Substitutions in a Minibinder Against a CHAD Domain Protein

The target was a CHAD domain-containing protein from Bacillales.

Target sequence: MENLTAEEKQQSVEAFKSIIRKSEKALSHMKTDAPQTRLLEKRMKAARIGAETLLARWEGRELDVCKTDLIEAKKELASLLLTLPSFLKRSKEGSGQRTYIMRRIEAIKVAVFYLDDLIEKIE

Starting binder sequence: STLPEQAERVLAQVRELLEKSPESDSIRLFRAAAKDSAAAFERTMRSEDAGGPRGLARLRAIKRQLIEIMIQILEDR

Computed backbone of the complex, before any changes:
């Protein structure tokens, strides 16, 4: 994880921003009481915490997130690592969608790694 | 509602979104994924494990995959 280039770090932050922006767009078209809406909101909160975790680690920003929320964010992000690789396998070689999925997977792996480290250190 | 009922509802919603979406490389990808998830759901429901811990774990994974497919379709719009 410490081996990341400046470009790879920027790509990871942008991947989380992309997750958040696209999820906001999807949410704006959903009913408030739809069963999936709460799940998407959990995903967005986890993505925000993921991005903040990266920025805190790489740019020295303050991370104002309680341990309970860090644990929940790690769980949500880790669950995406169970599902996104199958989409990657089905994506077309050389496509923008394949690049998009790859960048999400890599960003999430890095964030989960740092969340693990952070959660372990907080008492 | 039960976990199988929840998964069936998400699958139905995914199928409806796919029917209403213009064809594209992305939609073909999501349709293939949904078809695989539906097949996995049916195999799980027919298995001797259906009501046990392994069957429930598989159903949770299938539901998560279907929700991810739904989100991907909505984001693609």
């Amino acid at each position: 994880m410490e081996n990341l280039t400046a470009e790879e770090k920027q790509q990871s932050v942008e991947a989380f921003k992309s997750i958040i922006r696209k999820s906001e767009k999807a949410l704006s078209h959903m009913k408030t009481d739809a069963p999936q809406t709460r799940l998407l909101e959990k995903r967005m909160k986890a993505a925000r915490i993921g991005a903040e975790t990266l920025l805190a680690r790489w740019e020295g920003r303050e991370l104002d997130v309680c341990k309970t929320d860090l644990i929940e964010a790690k769980k949500e992000l880790a669950s995406l690592l169970l599902t996104l690789p199958s989409f990657l396998k089905r994506s077309k070689e050389g496509s923008g969608q394949r690049t998009y999925i790859m960048r999400r997977i890599e960003a999430i792996k890095v964030a989960v790694f740092y969340l693990d480290d952070l959660i372990e250190k907080i008492e | 509602s039960t976990l199988p009922e929840q998964a069936e509802r998400v699958l139905a919603q995914v199928r409806e979104l796919l029917e209403k979406s213009p064809e594209s490389d992305s939609i073909r990808l999501f349709r293939a994924a949904a078809k695989d998830s539906a097949a996995a759901f049916e195999r799980t429901m027919r298995s001797e494990d259906a009501g046990g811990p392994r069957g429930l774990a598989r159903l949770r994974a299938i539901k998560r995959q279907l929700i991810e497919i739904m989100i991907q379709i909505l984001e693609d719009r």

Binding was never measured; all structures and outcomes described here are computed predictions.

1. There was reason to expect that A33Q/E68V/E75Q would bind more weakly than the starting design, which remained the current lead. Binder A33 had packed against target F87 and R90, E68 had formed a salt bridge with target R43, and E75 with both R43 and R104. The variant could not be placed reliably on the target. Losing the acidic groups may have mattered, but no single substitution could be blamed.

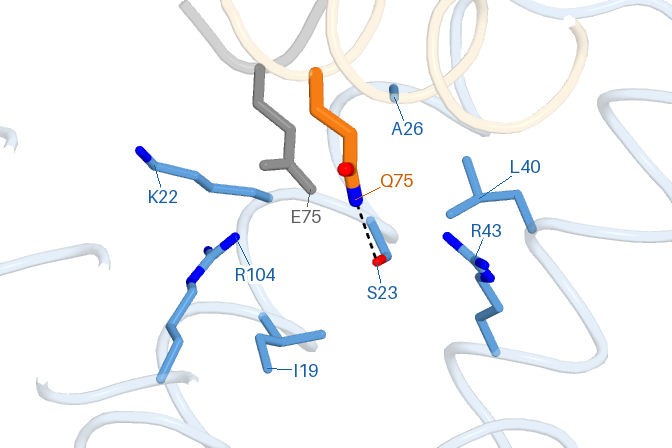
E75Q near target K22, S23, R43 and R104, with the old side chain gray, the new one orange and target residues blue. Here and below, any dashes link polar atoms that lie close in one sampled model; the text counts only contacts that most of the models share.

2. Applied to the current lead, L29Y was predicted to disfavor binding and was dropped. Leucine, on the binder's second helix, had rested against target F87, R90 and S91. With tyrosine, no dependable binding arrangement emerged, perhaps because its rigid ring fitted this space poorly.

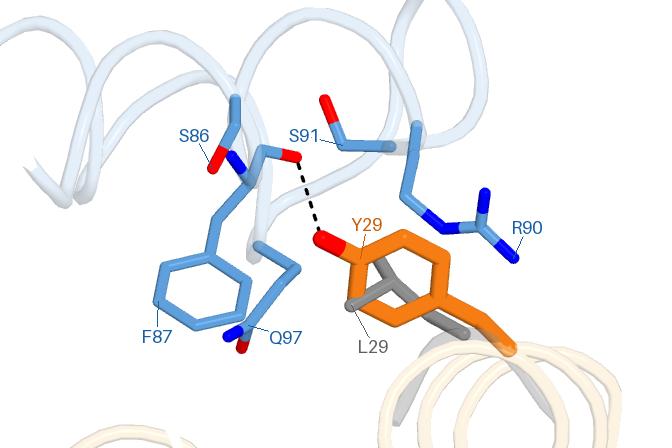
L29Y beside target F87, R90 and S91.

3. According to the prediction, E68D left the binder about equally able to hold the target, and it was not adopted. The shorter acid, on the third helix, gave up the salt bridge to target R43 and packing against L84 and F87. It hydrogen-bonded to target T83 instead, while binder R64 gained a hydrogen bond to target S79, possibly offsetting the losses.

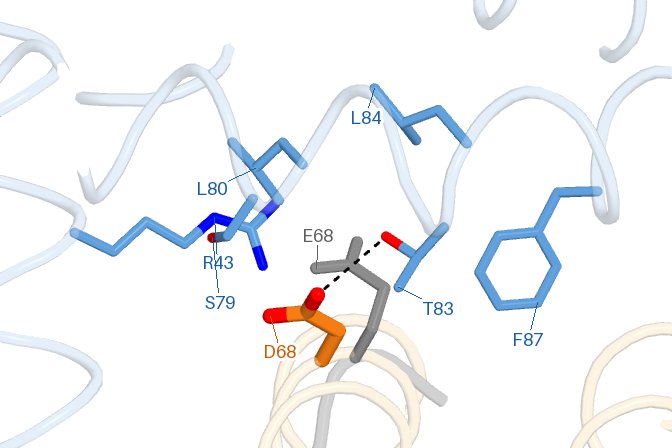
E68D among target R43, T83, L84 and F87.

4. I71F was expected to strengthen binding, and this variant became the current lead. Isoleucine, on the third helix, had packed against target L40 and R43. Phenylalanine kept both and also reached L39, probably covering more of this largely nonpolar patch.

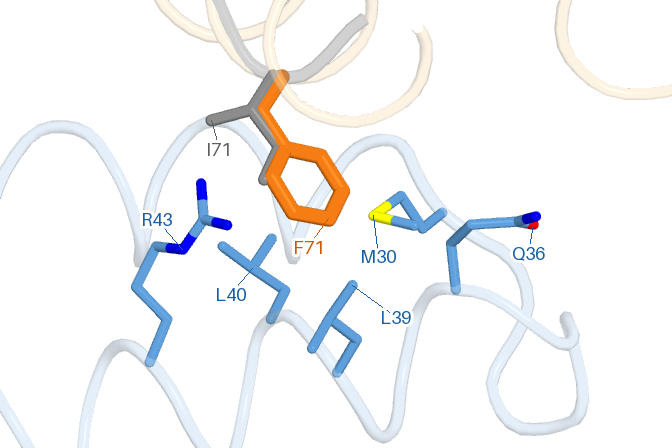
I71F beside target L39, L40 and R43.

5. In the current lead, F71E was predicted to disfavor binding strongly and was rejected. Glutamate formed a salt bridge with target R43 and still touched L39, but it lost L40 and lay near the like charge of target E76. Binder A33, Q65 and M70 also lost contacts. The new ion pair apparently could not make up for repulsion and poorer nonpolar packing.

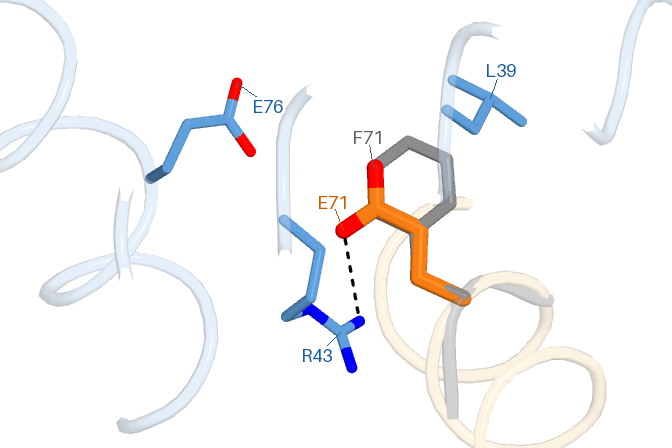
F71E with target L39, R43 and E76, the old binder superimposed on the new pose.

6. According to the prediction, Q65M made the binder much better at holding the target, and it joined F71 in the current lead. Glutamine, on the third helix, had touched target T83 and hydrogen-bonded to S86. Methionine traded that bond for packing against F87, and binder R64 now met target L82. A flexible nonpolar chain against an aromatic ring was likely worth more than the polar contact.

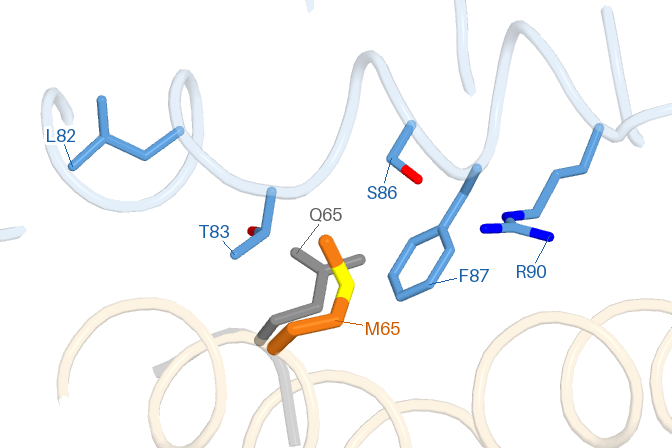
Q65M beside target T83, S86 and F87.

7. There was reason to expect much weaker binding from S26L/E68P/D76E, so it was discarded. Binder S26 had hydrogen-bonded to target Q97, E68 had paired with target R43, and D76 had only grazed target K25. No reliable complex was obtained. Proline, which lacks a backbone amide hydrogen, may have disrupted the third helix, although its effect was not isolated.

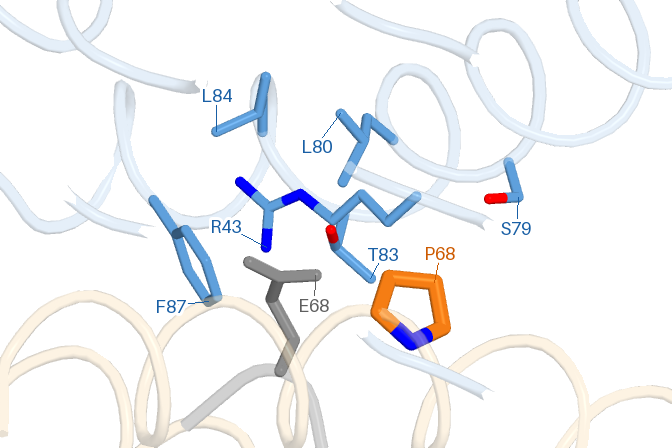
E68P among target R43, T83 and F87.

8. Applied to the current lead, L29M/M70K/D76Q was roughly neutral for predicted binding and was not kept. Binder M29 preserved the leucine's contacts and extended to target Q97 and I101. K70 replaced packing on target Q36 with a hydrogen bond, while position 76 stayed peripheral. Binder F30 gained target F87, but binder I67 lost target L39. These shifts may have been unimportant or may have canceled out.

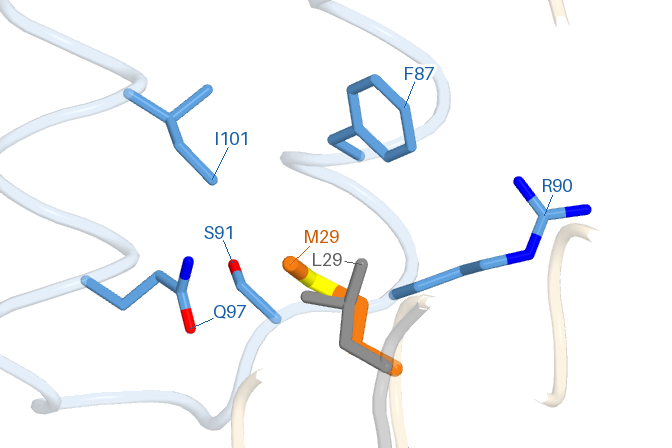
L29M with target F87, R90, S91, Q97 and I101.

9. According to the prediction, F71I made the binder worse at holding the target, so phenylalanine stayed. The ring by now spanned target M30, Q36, L39, L40 and R43, whereas isoleucine merely brushed L40 and R43. Binder L74 and R77 lost packing too, although E75 gained a hydrogen bond to target S23. The reversal supported the inference that isoleucine covered this patch poorly.

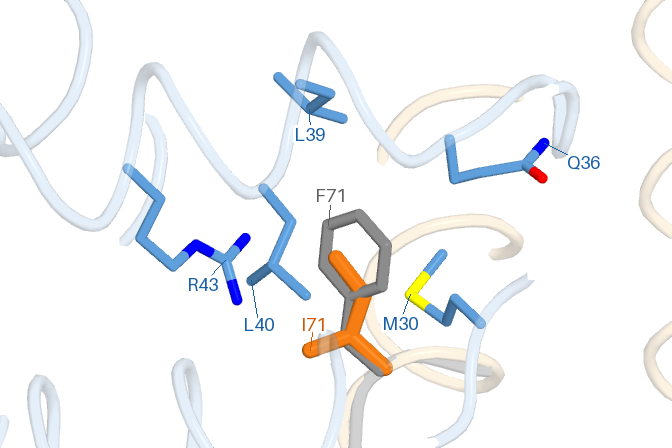
F71I facing target M30, Q36, L39, L40 and R43.

10. R64F/E68L/E75W was expected to weaken binding greatly and was set aside. Binder R64 had packed against target L82 and T83, while E68 and E75 had paired with target R43 and R104, respectively. The variant had no trustworthy placement. As in variant 1, both glutamates were gone, which suggested, without proving, that bulky nonpolar groups were poor replacements beside these arginines.

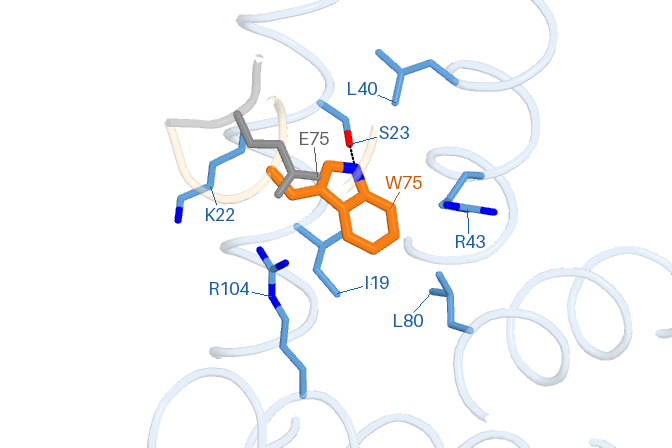
E75W near target K22, R43 and R104.

11. In the current lead, M65N was predicted to disfavor binding sharply, and methionine was retained. Asparagine lost target F87 and made only marginal contact with T83, while binder I67 lost target Q36. Together with variant 6, this suggested that position 65 needed both length and nonpolar character.

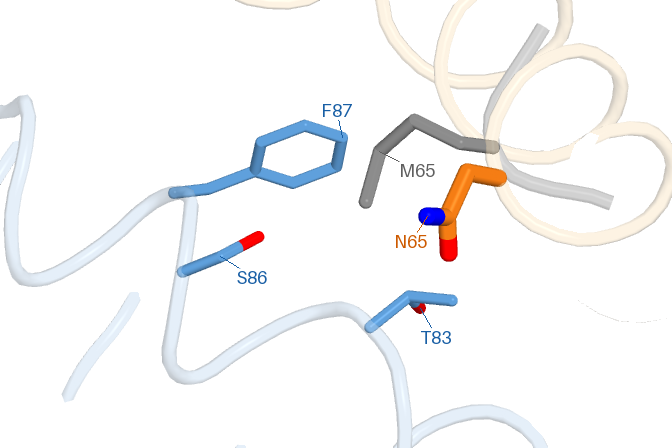
M65N beside target T83, S86 and F87.

12. According to the prediction, D36S made the binder neither appreciably better nor worse at holding the target, and the current lead was unchanged. Aspartate, on the second helix, had formed a salt bridge with target R90. Serine hydrogen-bonded to the same arginine, so a neutral polar partner appeared sufficient.

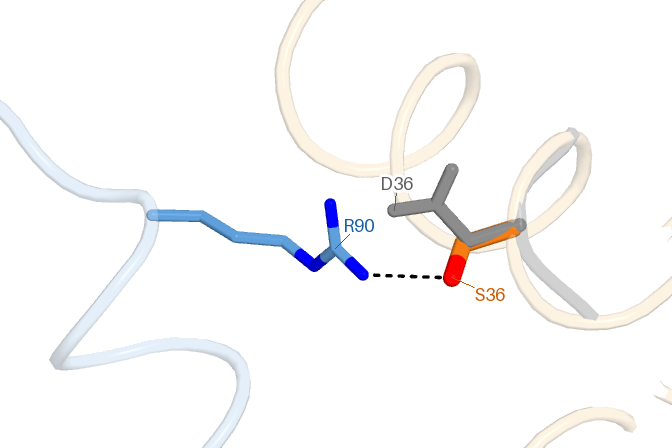
D36S beside target R90.

13. There was reason to expect that E68Q would leave binding about the same, and it was not carried forward. Glutamine preserved packing against target T83 and F87 and turned the salt bridge with R43 into a hydrogen bond. With side-chain length and polarity maintained, the charge itself seemed dispensable.

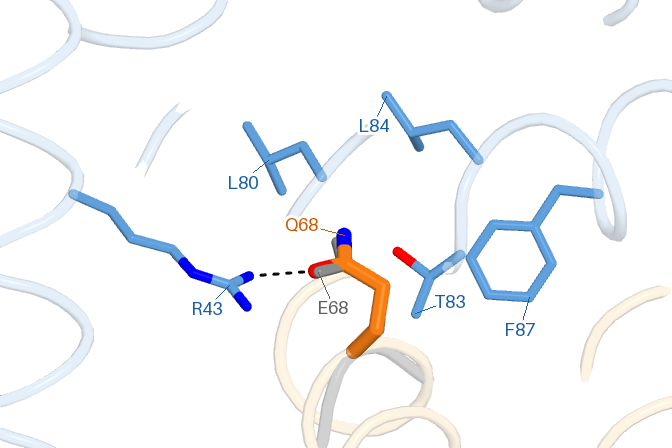
E68Q among target R43, T83 and F87.

14. Applied to the current lead, I69L was predicted to disfavor binding and was dropped. Both isomers packed against target F87 from the third helix, although binder I67 lost target Q36 in the variant. Branching may have affected the fit, but the contacts gave no clear explanation.

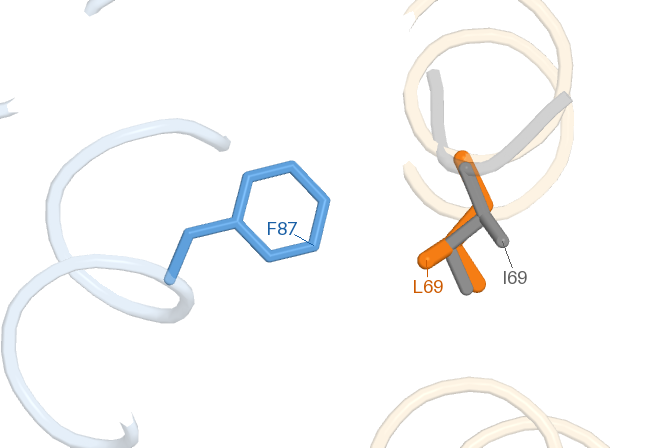
I69L against target F87.

15. According to the prediction, I67T/F71L/L74Q made the binder better at holding the target, and all three substitutions entered the current lead. Yet each of these third-helix positions touched less: T67 only skimmed target L39, L71 kept just L39 and L40, and Q74 kept only M30. Binder Q72 and R77 also lost contacts. However, binder F30 gained target F87, E68 gained target L80, and E75 added a salt bridge to target R43. A more favorable seating may explain the gain, which could not be assigned to one substitution.

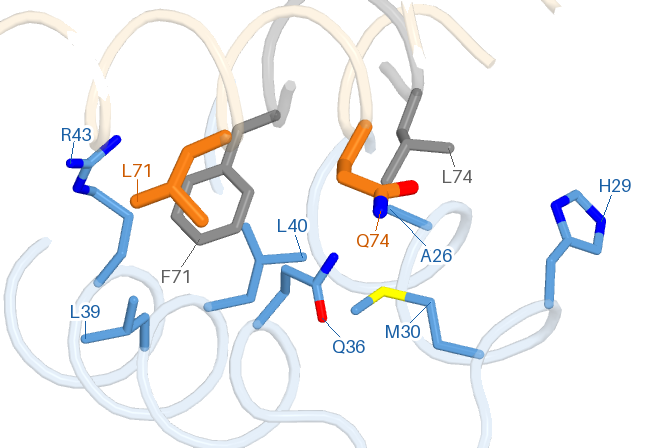
F71L and L74Q near target A26, H29, M30, L39, L40 and R43.

16. E68D, tried in this new background, was expected to weaken binding and was rejected. Aspartate retained the salt bridge to target R43 and packing on T83 and F87, and added a hydrogen bond to T83, while binder L71 gained target R43. It did not, however, reach target L80. That contact had been absent from the lead when variant 3 proved neutral, which may explain why shortening the side chain now carried a cost.

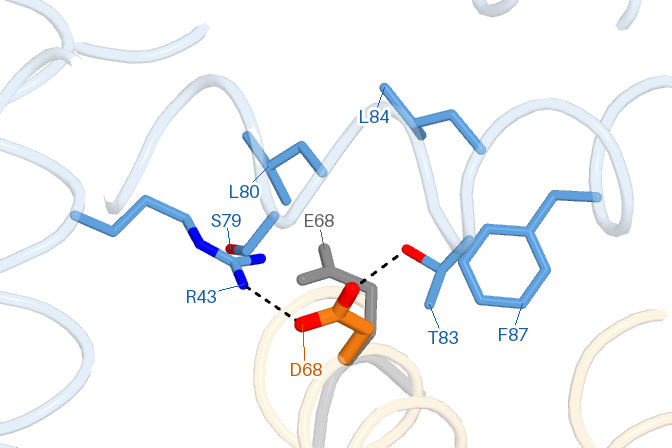
E68D among target R43, L80, T83 and F87.

17. Applied to the current lead, A32F/E75Q/R77D was predicted to disfavor binding and was not kept. The binder adopted a different pose. Its A32 had lightly touched target R90, whereas F32 packed against target M1, L81, K109 and V112. Binder Q75 and D77 made no consistent target contact, so the salt bridges from E75 to target R43 and R104 were gone. Either their loss or the new aromatic group might have driven the move.

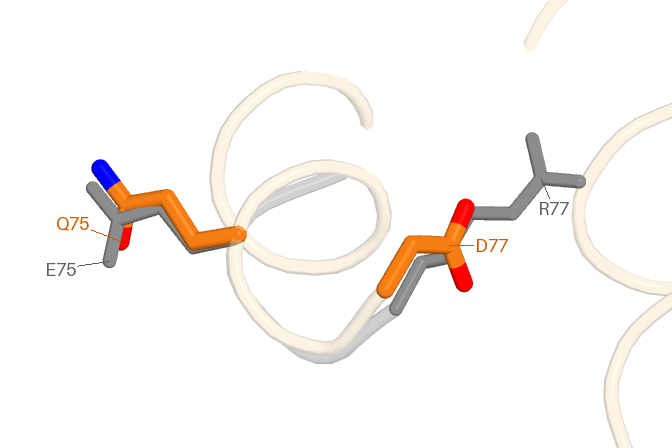
E75Q and R77D, with the old binder superimposed on the new pose and no target residue near enough to draw.

The best design was variant 15, which differed from the start by Q65M/I67T/I71L/L74Q. It was predicted to bind far better than the starting design, with a confidently modeled interface.

Final binder sequence: STLPEQAERVLAQVRELLEKSPESDSIRLFRAAAKDSAAAFERTMRSEDAGGPRGLARLRAIKRMLTEIMLQIQEDR

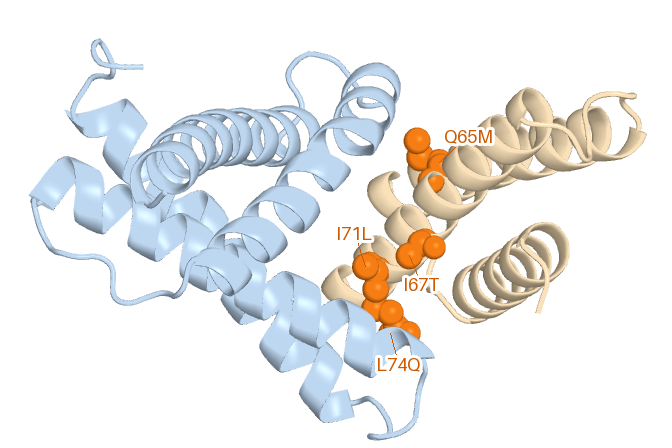
The whole final complex, with the target pale blue, the binder pale orange and side chains that differ from the start as orange spheres.

The predictions favored nonpolar packing on two parts of this target. Around target F87 lay binder L29, F30, M65 and I69. Position 65 did best with a long nonpolar chain, and position 69 preferred isoleucine to leucine. Position 29 accepted methionine in a combined variant but fared poorly with tyrosine. On target L39 and L40, binder position 71 needed a hydrophobic group: phenylalanine surpassed isoleucine, and leucine served well alongside T67 and Q74.

The target's arginines favored polar partners. Binder position 36 could meet target R90 with aspartate or serine. Position 68 suited a long polar chain, with glutamate reaching both target R43 and L80 in the best design and glutamine tolerated earlier. Binder E75 paired with target R43 and R104, and every variant replacing it did worse, though always alongside other substitutions. The predictions argued against an acid at 71, a short polar residue at 65 and, less conclusively, proline or nonpolar residues at 68.